Changing a minibinder against Immunity protein 50

Our starting design is a 93-residue minibinder that lays its sixth strand alongside a strand of Immunity protein 50, pairing backbone to backbone, and rests its second helix on the neighboring surface. All structures and binding effects here are computed estimates that experiments would have to confirm.

The target: MWFEHAMGSEKIKFMFNNEFSLESIQLESFKLHYHSTLQLHFLCKLIPGVFPAKWKKEKFNAISLVLSLGDILSFEVKGNEVGFICSPDVITSKEKSSINIVNNDFHLQCESRFLTIEGITPYIDERWD

The starting binder: GSVTLEIYVDQSPEELAQAKEIAAEDYGAEPVEEFPDGSFIVLNGDDPIYFFADGNIEVDQNFKAIADAPVLLWDVYSKLGIVIYFRYEYDEN

Binder residues I84, F86 and Y88 make backbone hydrogen bonds with target G79, V77 and F75. From the binder's helix, W74 reaches target F30 and F106, and F63 meets target Y34. Every change is in the binder, and we compare each variant with the reference, the best design so far.

We begin with S78G and I84M. The serine hydrogen-bonds to the backbone of target N80, and the isoleucine pairs with target G79. The predicted verdict is strongly affinity-reducing, and no reliable bound arrangement emerges. Glycine removes the hydroxyl and may loosen the helix, but we cannot separate the two changes.

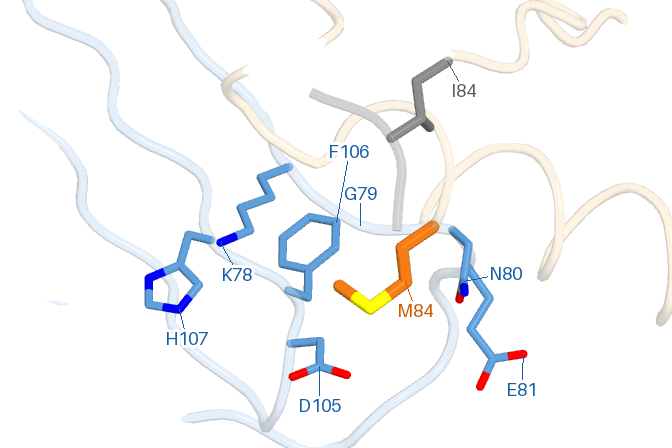
I84M is overlaid on the reference pose near target G79 and F106, with the old side chain gray, the new one orange and target residues blue. Each close-up shows one of several predicted models, with close polar atoms joined by dashes; the text goes by what most predictions agree on, which may be fewer bonds.

Next is F86H, where the phenylalanine both pairs with and leans against target V77. When you put histidine here, predicted affinity falls sharply, and the binder's placement becomes uncertain. A polar ring probably suits this hydrophobic neighbor poorly.

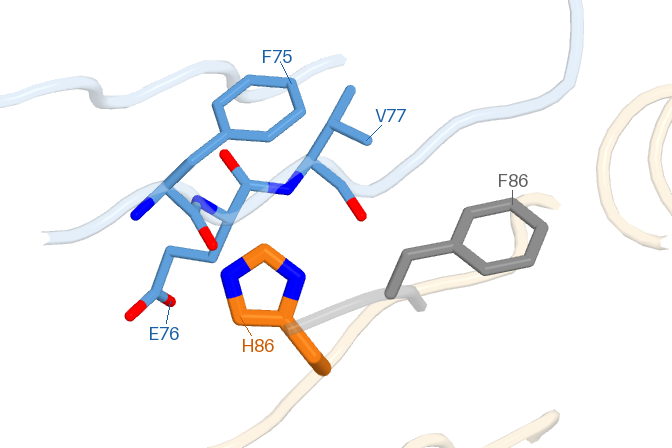
F86H is overlaid on the reference pose beside target F75, E76 and V77.

Now take W74T with V83Y. The tryptophan touches target F30, G79, N80, E81 and F106, and the valine touches target K78 and D105. The pair is predicted to be highly detrimental to binding, leaving no convincing complex. Threonine probably cannot fill the tryptophan's space, though the tyrosine may contribute.

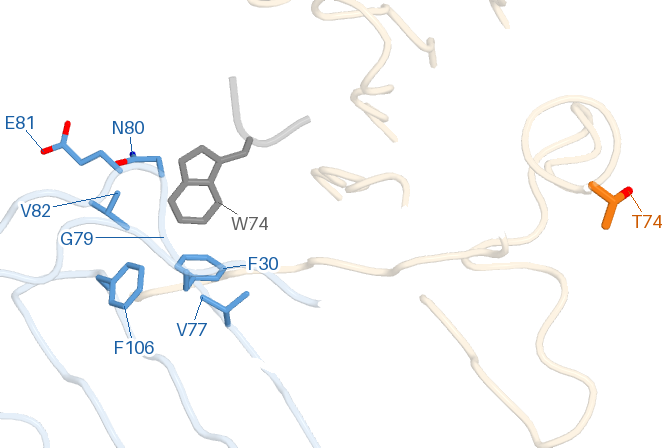
W74T is overlaid on the reference pose near target F30, N80 and F106.

V71N replaces a helix residue that has no consistent target contact. From what the model says, it likely has little effect on binding. The asparagine meets target K31 and hydrogen-bonds to the backbone of target L32, but binder I82 and V83 lose contacts with target N80 and D105, perhaps offsetting the gain. We keep the starting design.

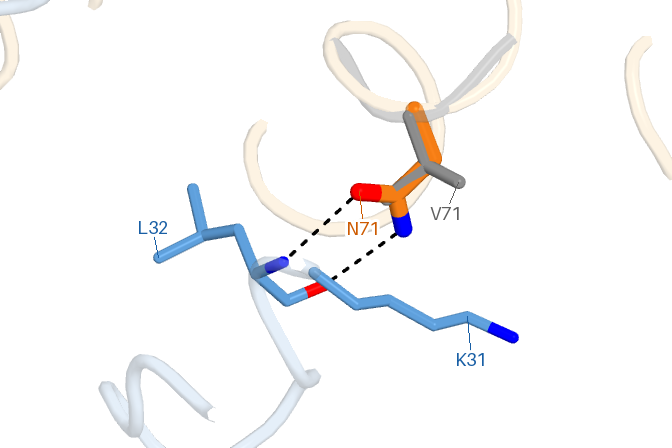
V71N appears beside target K31 and L32, with the old binder overlaid on the new pose.

On the strand, we combine I84V and Y85I. Binder I84 pairs with target G79, while Y85 hydrogen-bonds to target E76 and lies against it and K78. The computed verdict is affinity-enhancing, and this becomes the reference. The valine keeps the backbone bond, and the new isoleucine touches only target K78. Both are beta-branched, which may favor the strand, but the contacts alone do not explain the gain.

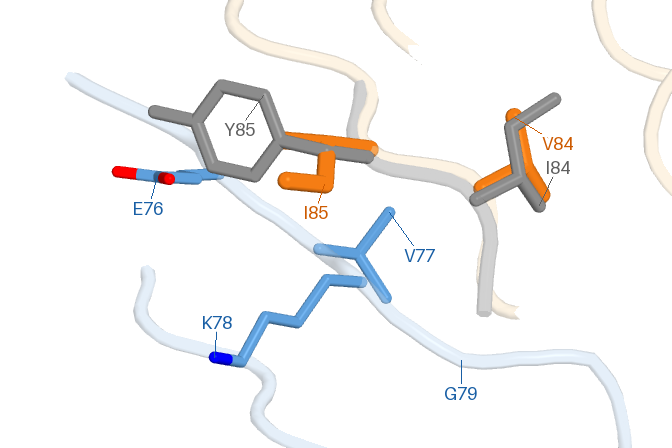
I84V and Y85I are shown along target E76 through G79.

Y77T changes a helix tyrosine that only grazes target N80. With threonine there, modelled affinity drops steeply, and no dependable pose is found. So faint a contact hardly explains this; the ring may instead support the binder's own fold.

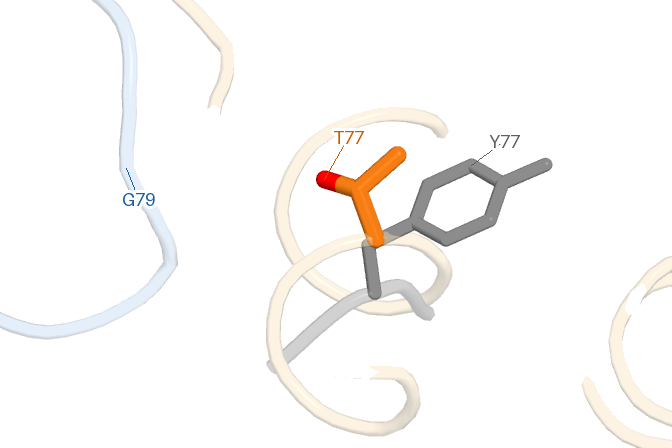
Y77T is overlaid on the reference pose near target G79.

Then come F63W and S78A. In this reference, binder F63 has no persistent contact, while S78 touches target N80 and bonds to its backbone. Together they are predicted to harm binding badly. The tryptophan reaches target Y34, and the alanine still touches target N80 without the hydrogen bond. Either the added bulk or the missing hydroxyl could be responsible.

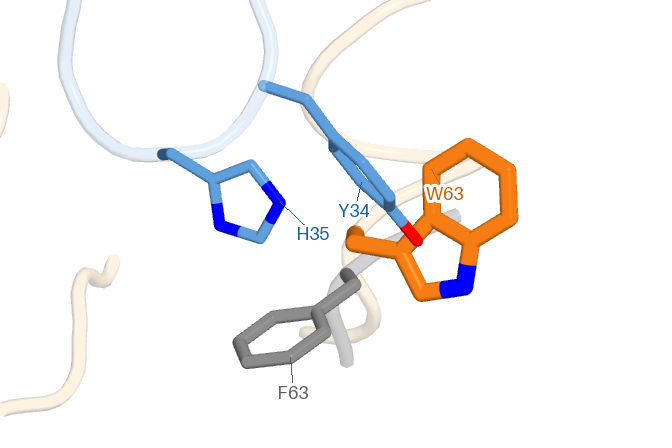
F63W is shown near target Y34 and H35.

P70F replaces a helix proline that makes no lasting contact with the target. According to the model, it likely enhances binding greatly, and we carry it forward. The ring settles against target F30, L32 and V77, while binder F63 and K64 gain contacts along the target's H33 to S36 stretch. Covering that hydrophobic patch is a plausible reason, and removing proline may also steady the helix.

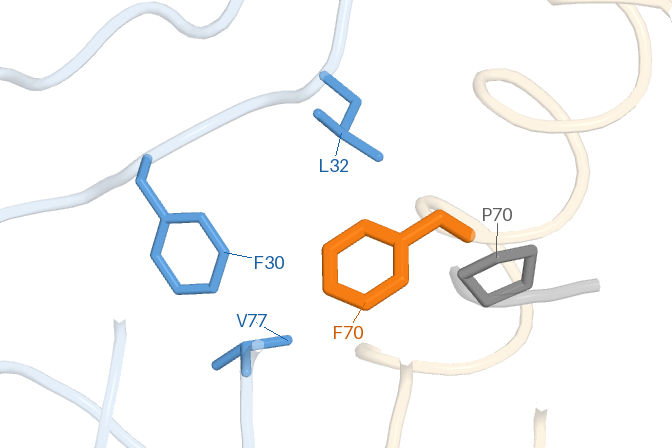
P70F is shown with target F30, L32 and V77.

E89D shortens a strand residue that brushes target L73 and S74. The prediction is affinity-neutral, so the reference stands. Aspartate brushes the same residues, suggesting that this side chain contributes little.

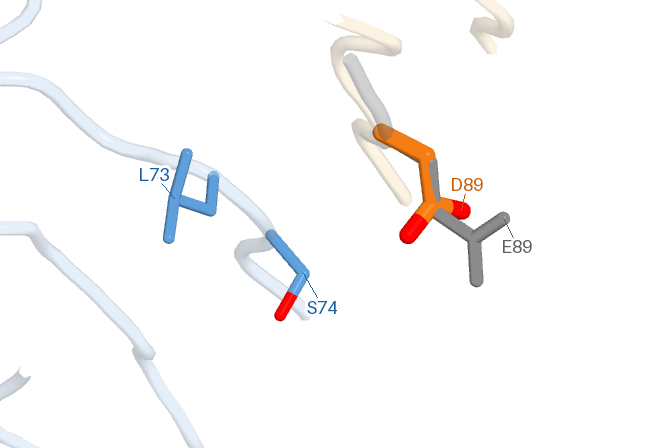
E89D is shown beside target L73 and S74.

Consider K64D with I66P. The lysine rests on target Y34, and the isoleucine has no regular target partner. When you put both in, expected affinity falls a long way. The aspartate scarcely reaches target Y34, and binder F63 loses target H33, Y34 and S36. Proline may distort the helix, although this variant does not isolate it.

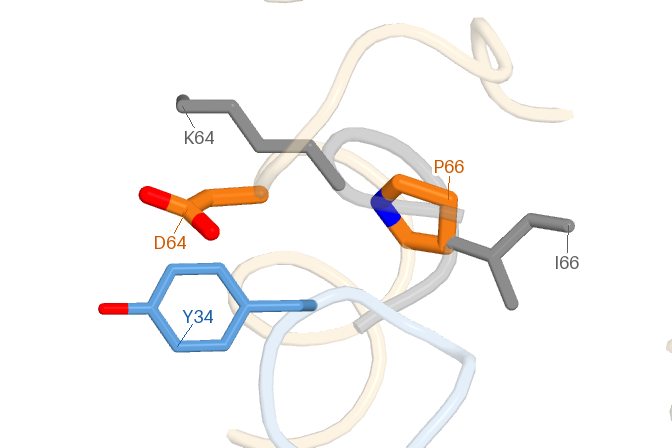
K64D and I66P are shown with target Y34.

V83M and Y88M come together. The valine touches target K78 and G79; the tyrosine touches target I72 and pairs with target F75. Applied to this binder, they are predicted to be very detrimental. Yet the backbone bond survives, M83 adds target D105, and M88 adds target L32 and F75. Flexible methionines may cost more to hold in place than those contacts repay.

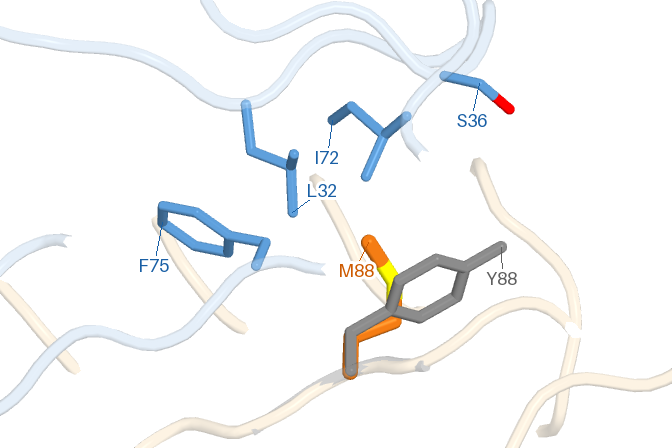
Y88M is shown among target L32, S36, I72 and F75.

F63L changes a ring that now lies against target H33, Y34 and S36. The model says this likely diminishes binding considerably. Of those partners, leucine keeps only Y34, and binder A67 loses target L32. The flat phenylalanine ring seems to fit this stretch better.

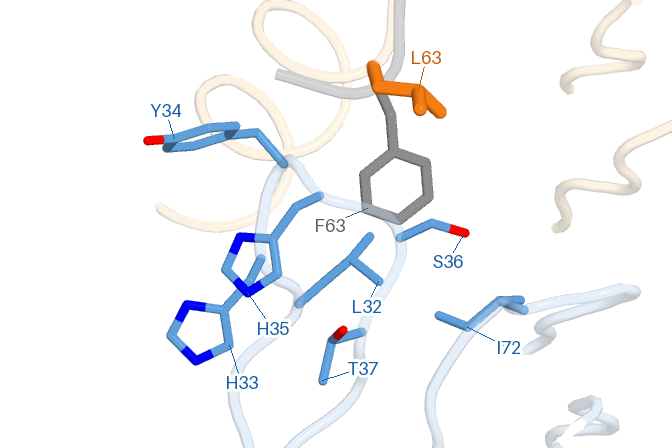
F63L is shown beside target H33, Y34 and S36.

We turn to W74H with V83Y. The tryptophan spans target F30, V77, G79 through E81, and F106, and the valine meets target K78 and G79. The computed verdict is strongly affinity-reducing, with no trustworthy placement. Histidine may be too small and polar, but both tryptophan replacements come with V83Y, so the cause remains open.

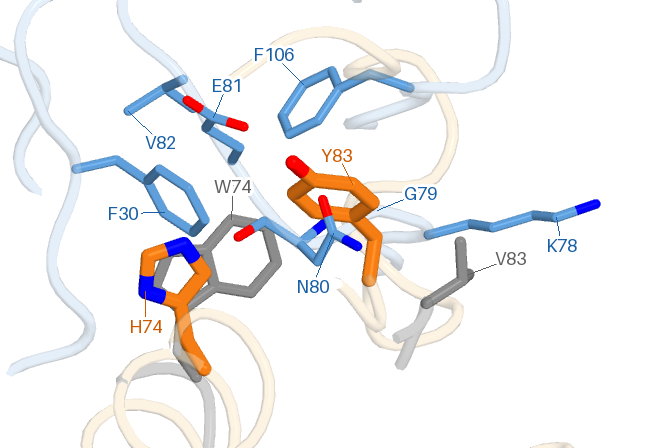
W74H and V83Y are overlaid on the reference pose near target F30, K78 and F106.

I82V trims a loop residue whose backbone hydrogen-bonds to target N80. When you put valine in, predicted affinity holds, and the reference stays. The valine only skims target G79 and N80, so that particular bond appears dispensable.

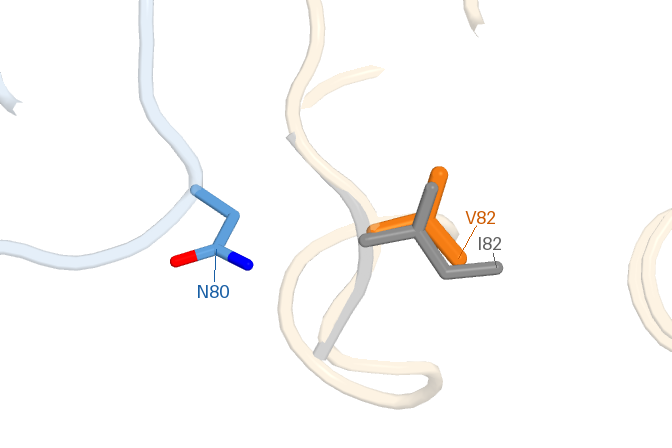
I82V is shown next to target N80.

K64Y replaces the lysine lying against target Y34. It is predicted to be neutral for binding and is not kept. Tyrosine touches the same residue, apparently gaining nothing from its ring.

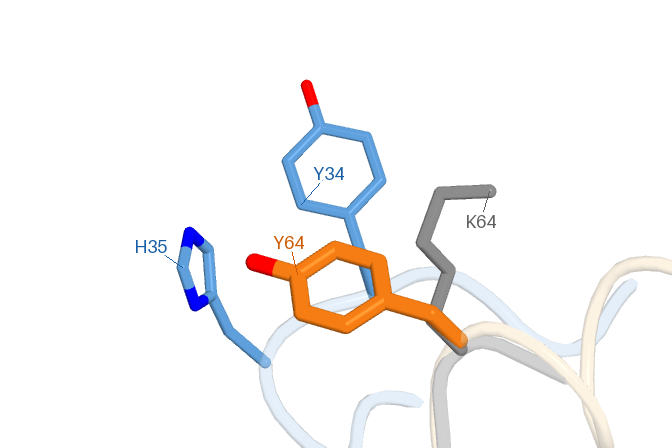
K64Y is shown with target Y34 and H35.

K64E reverses the charge of that same lysine beside target Y34. By the model's account, binding is likely unchanged, and lysine stays. Glutamate keeps the contact, suggesting that negative charge alone does not explain the earlier result for K64D with I66P.

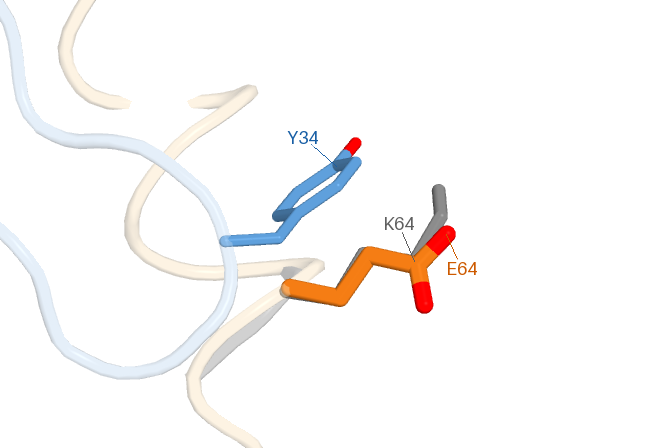
K64E is shown beside target Y34.

Now we pair V71N with V84F. Binder V71 has no stable contact, and V84 pairs with target G79. The predicted verdict is affinity-enhancing, and both changes are kept. The asparagine again meets target K31 and bonds to the backbone of target L32, the phenylalanine preserves the strand pairing, and binder D68 gains a hydrogen bond to target Y34. V71N alone looks neutral in the starting design, but the background now differs, so neither change can take sole credit.

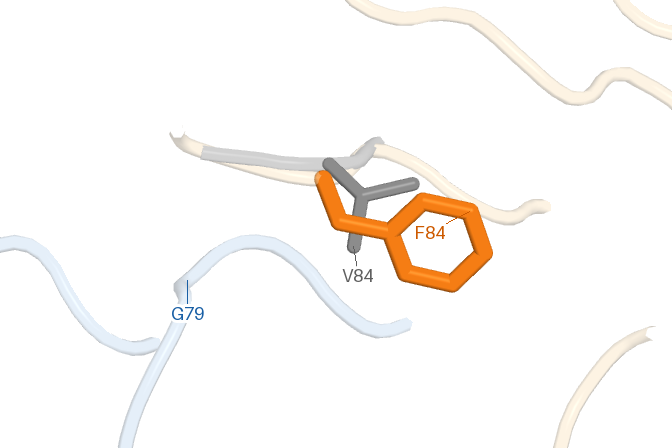
V84F is shown next to target G79.

That variant is the best overall. It carries P70F, V71N, I84F and Y85I relative to the start, and is predicted to bind far better, with a confidently modelled interface.

Its sequence: GSVTLEIYVDQSPEELAQAKEIAAEDYGAEPVEEFPDGSFIVLNGDDPIYFFADGNIEVDQNFKAIADAFNLLWDVYSKLGIVFIFRYEYDEN

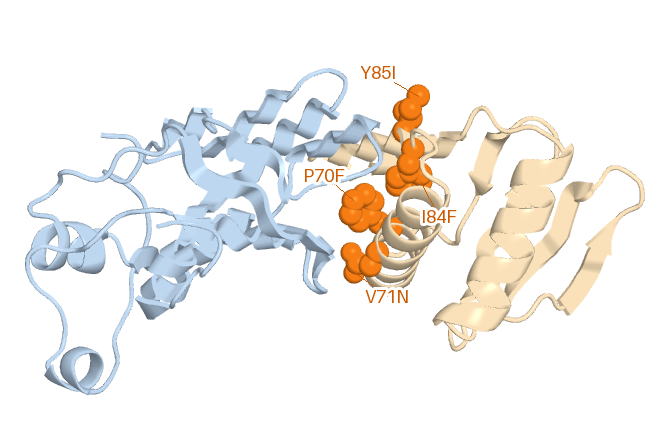
The whole final complex shows the target in pale blue and the binder in pale orange, with side chains that differ from the start as orange spheres.

So what does this target want? The predictions favor a binder strand paired through positions 84, 86, 88 and 90 with target G79, V77, F75 and L73. That strand does best with phenylalanine at 86 and tyrosine retained at 88, while 84 accepts several hydrophobic side chains and 85 accepts isoleucine.

On the binder's helix, they favor phenylalanine at 70 over target F30, L32 and V77, tryptophan at 74 against target F30 and F106, phenylalanine at 63 and tyrosine at 77. Around these rings, binder D68, N71 and S78 supply hydrogen bonds, while positions 64, 82 and 89 allow some freedom.

The predictions argue against histidine at 86, leucine at 63 and threonine at 77. With less certainty, because the changes come in pairs, they also discourage shrinking binder W74, removing the hydroxyl at 78, putting proline at 66, and trading V83 and Y88 for flexible methionines.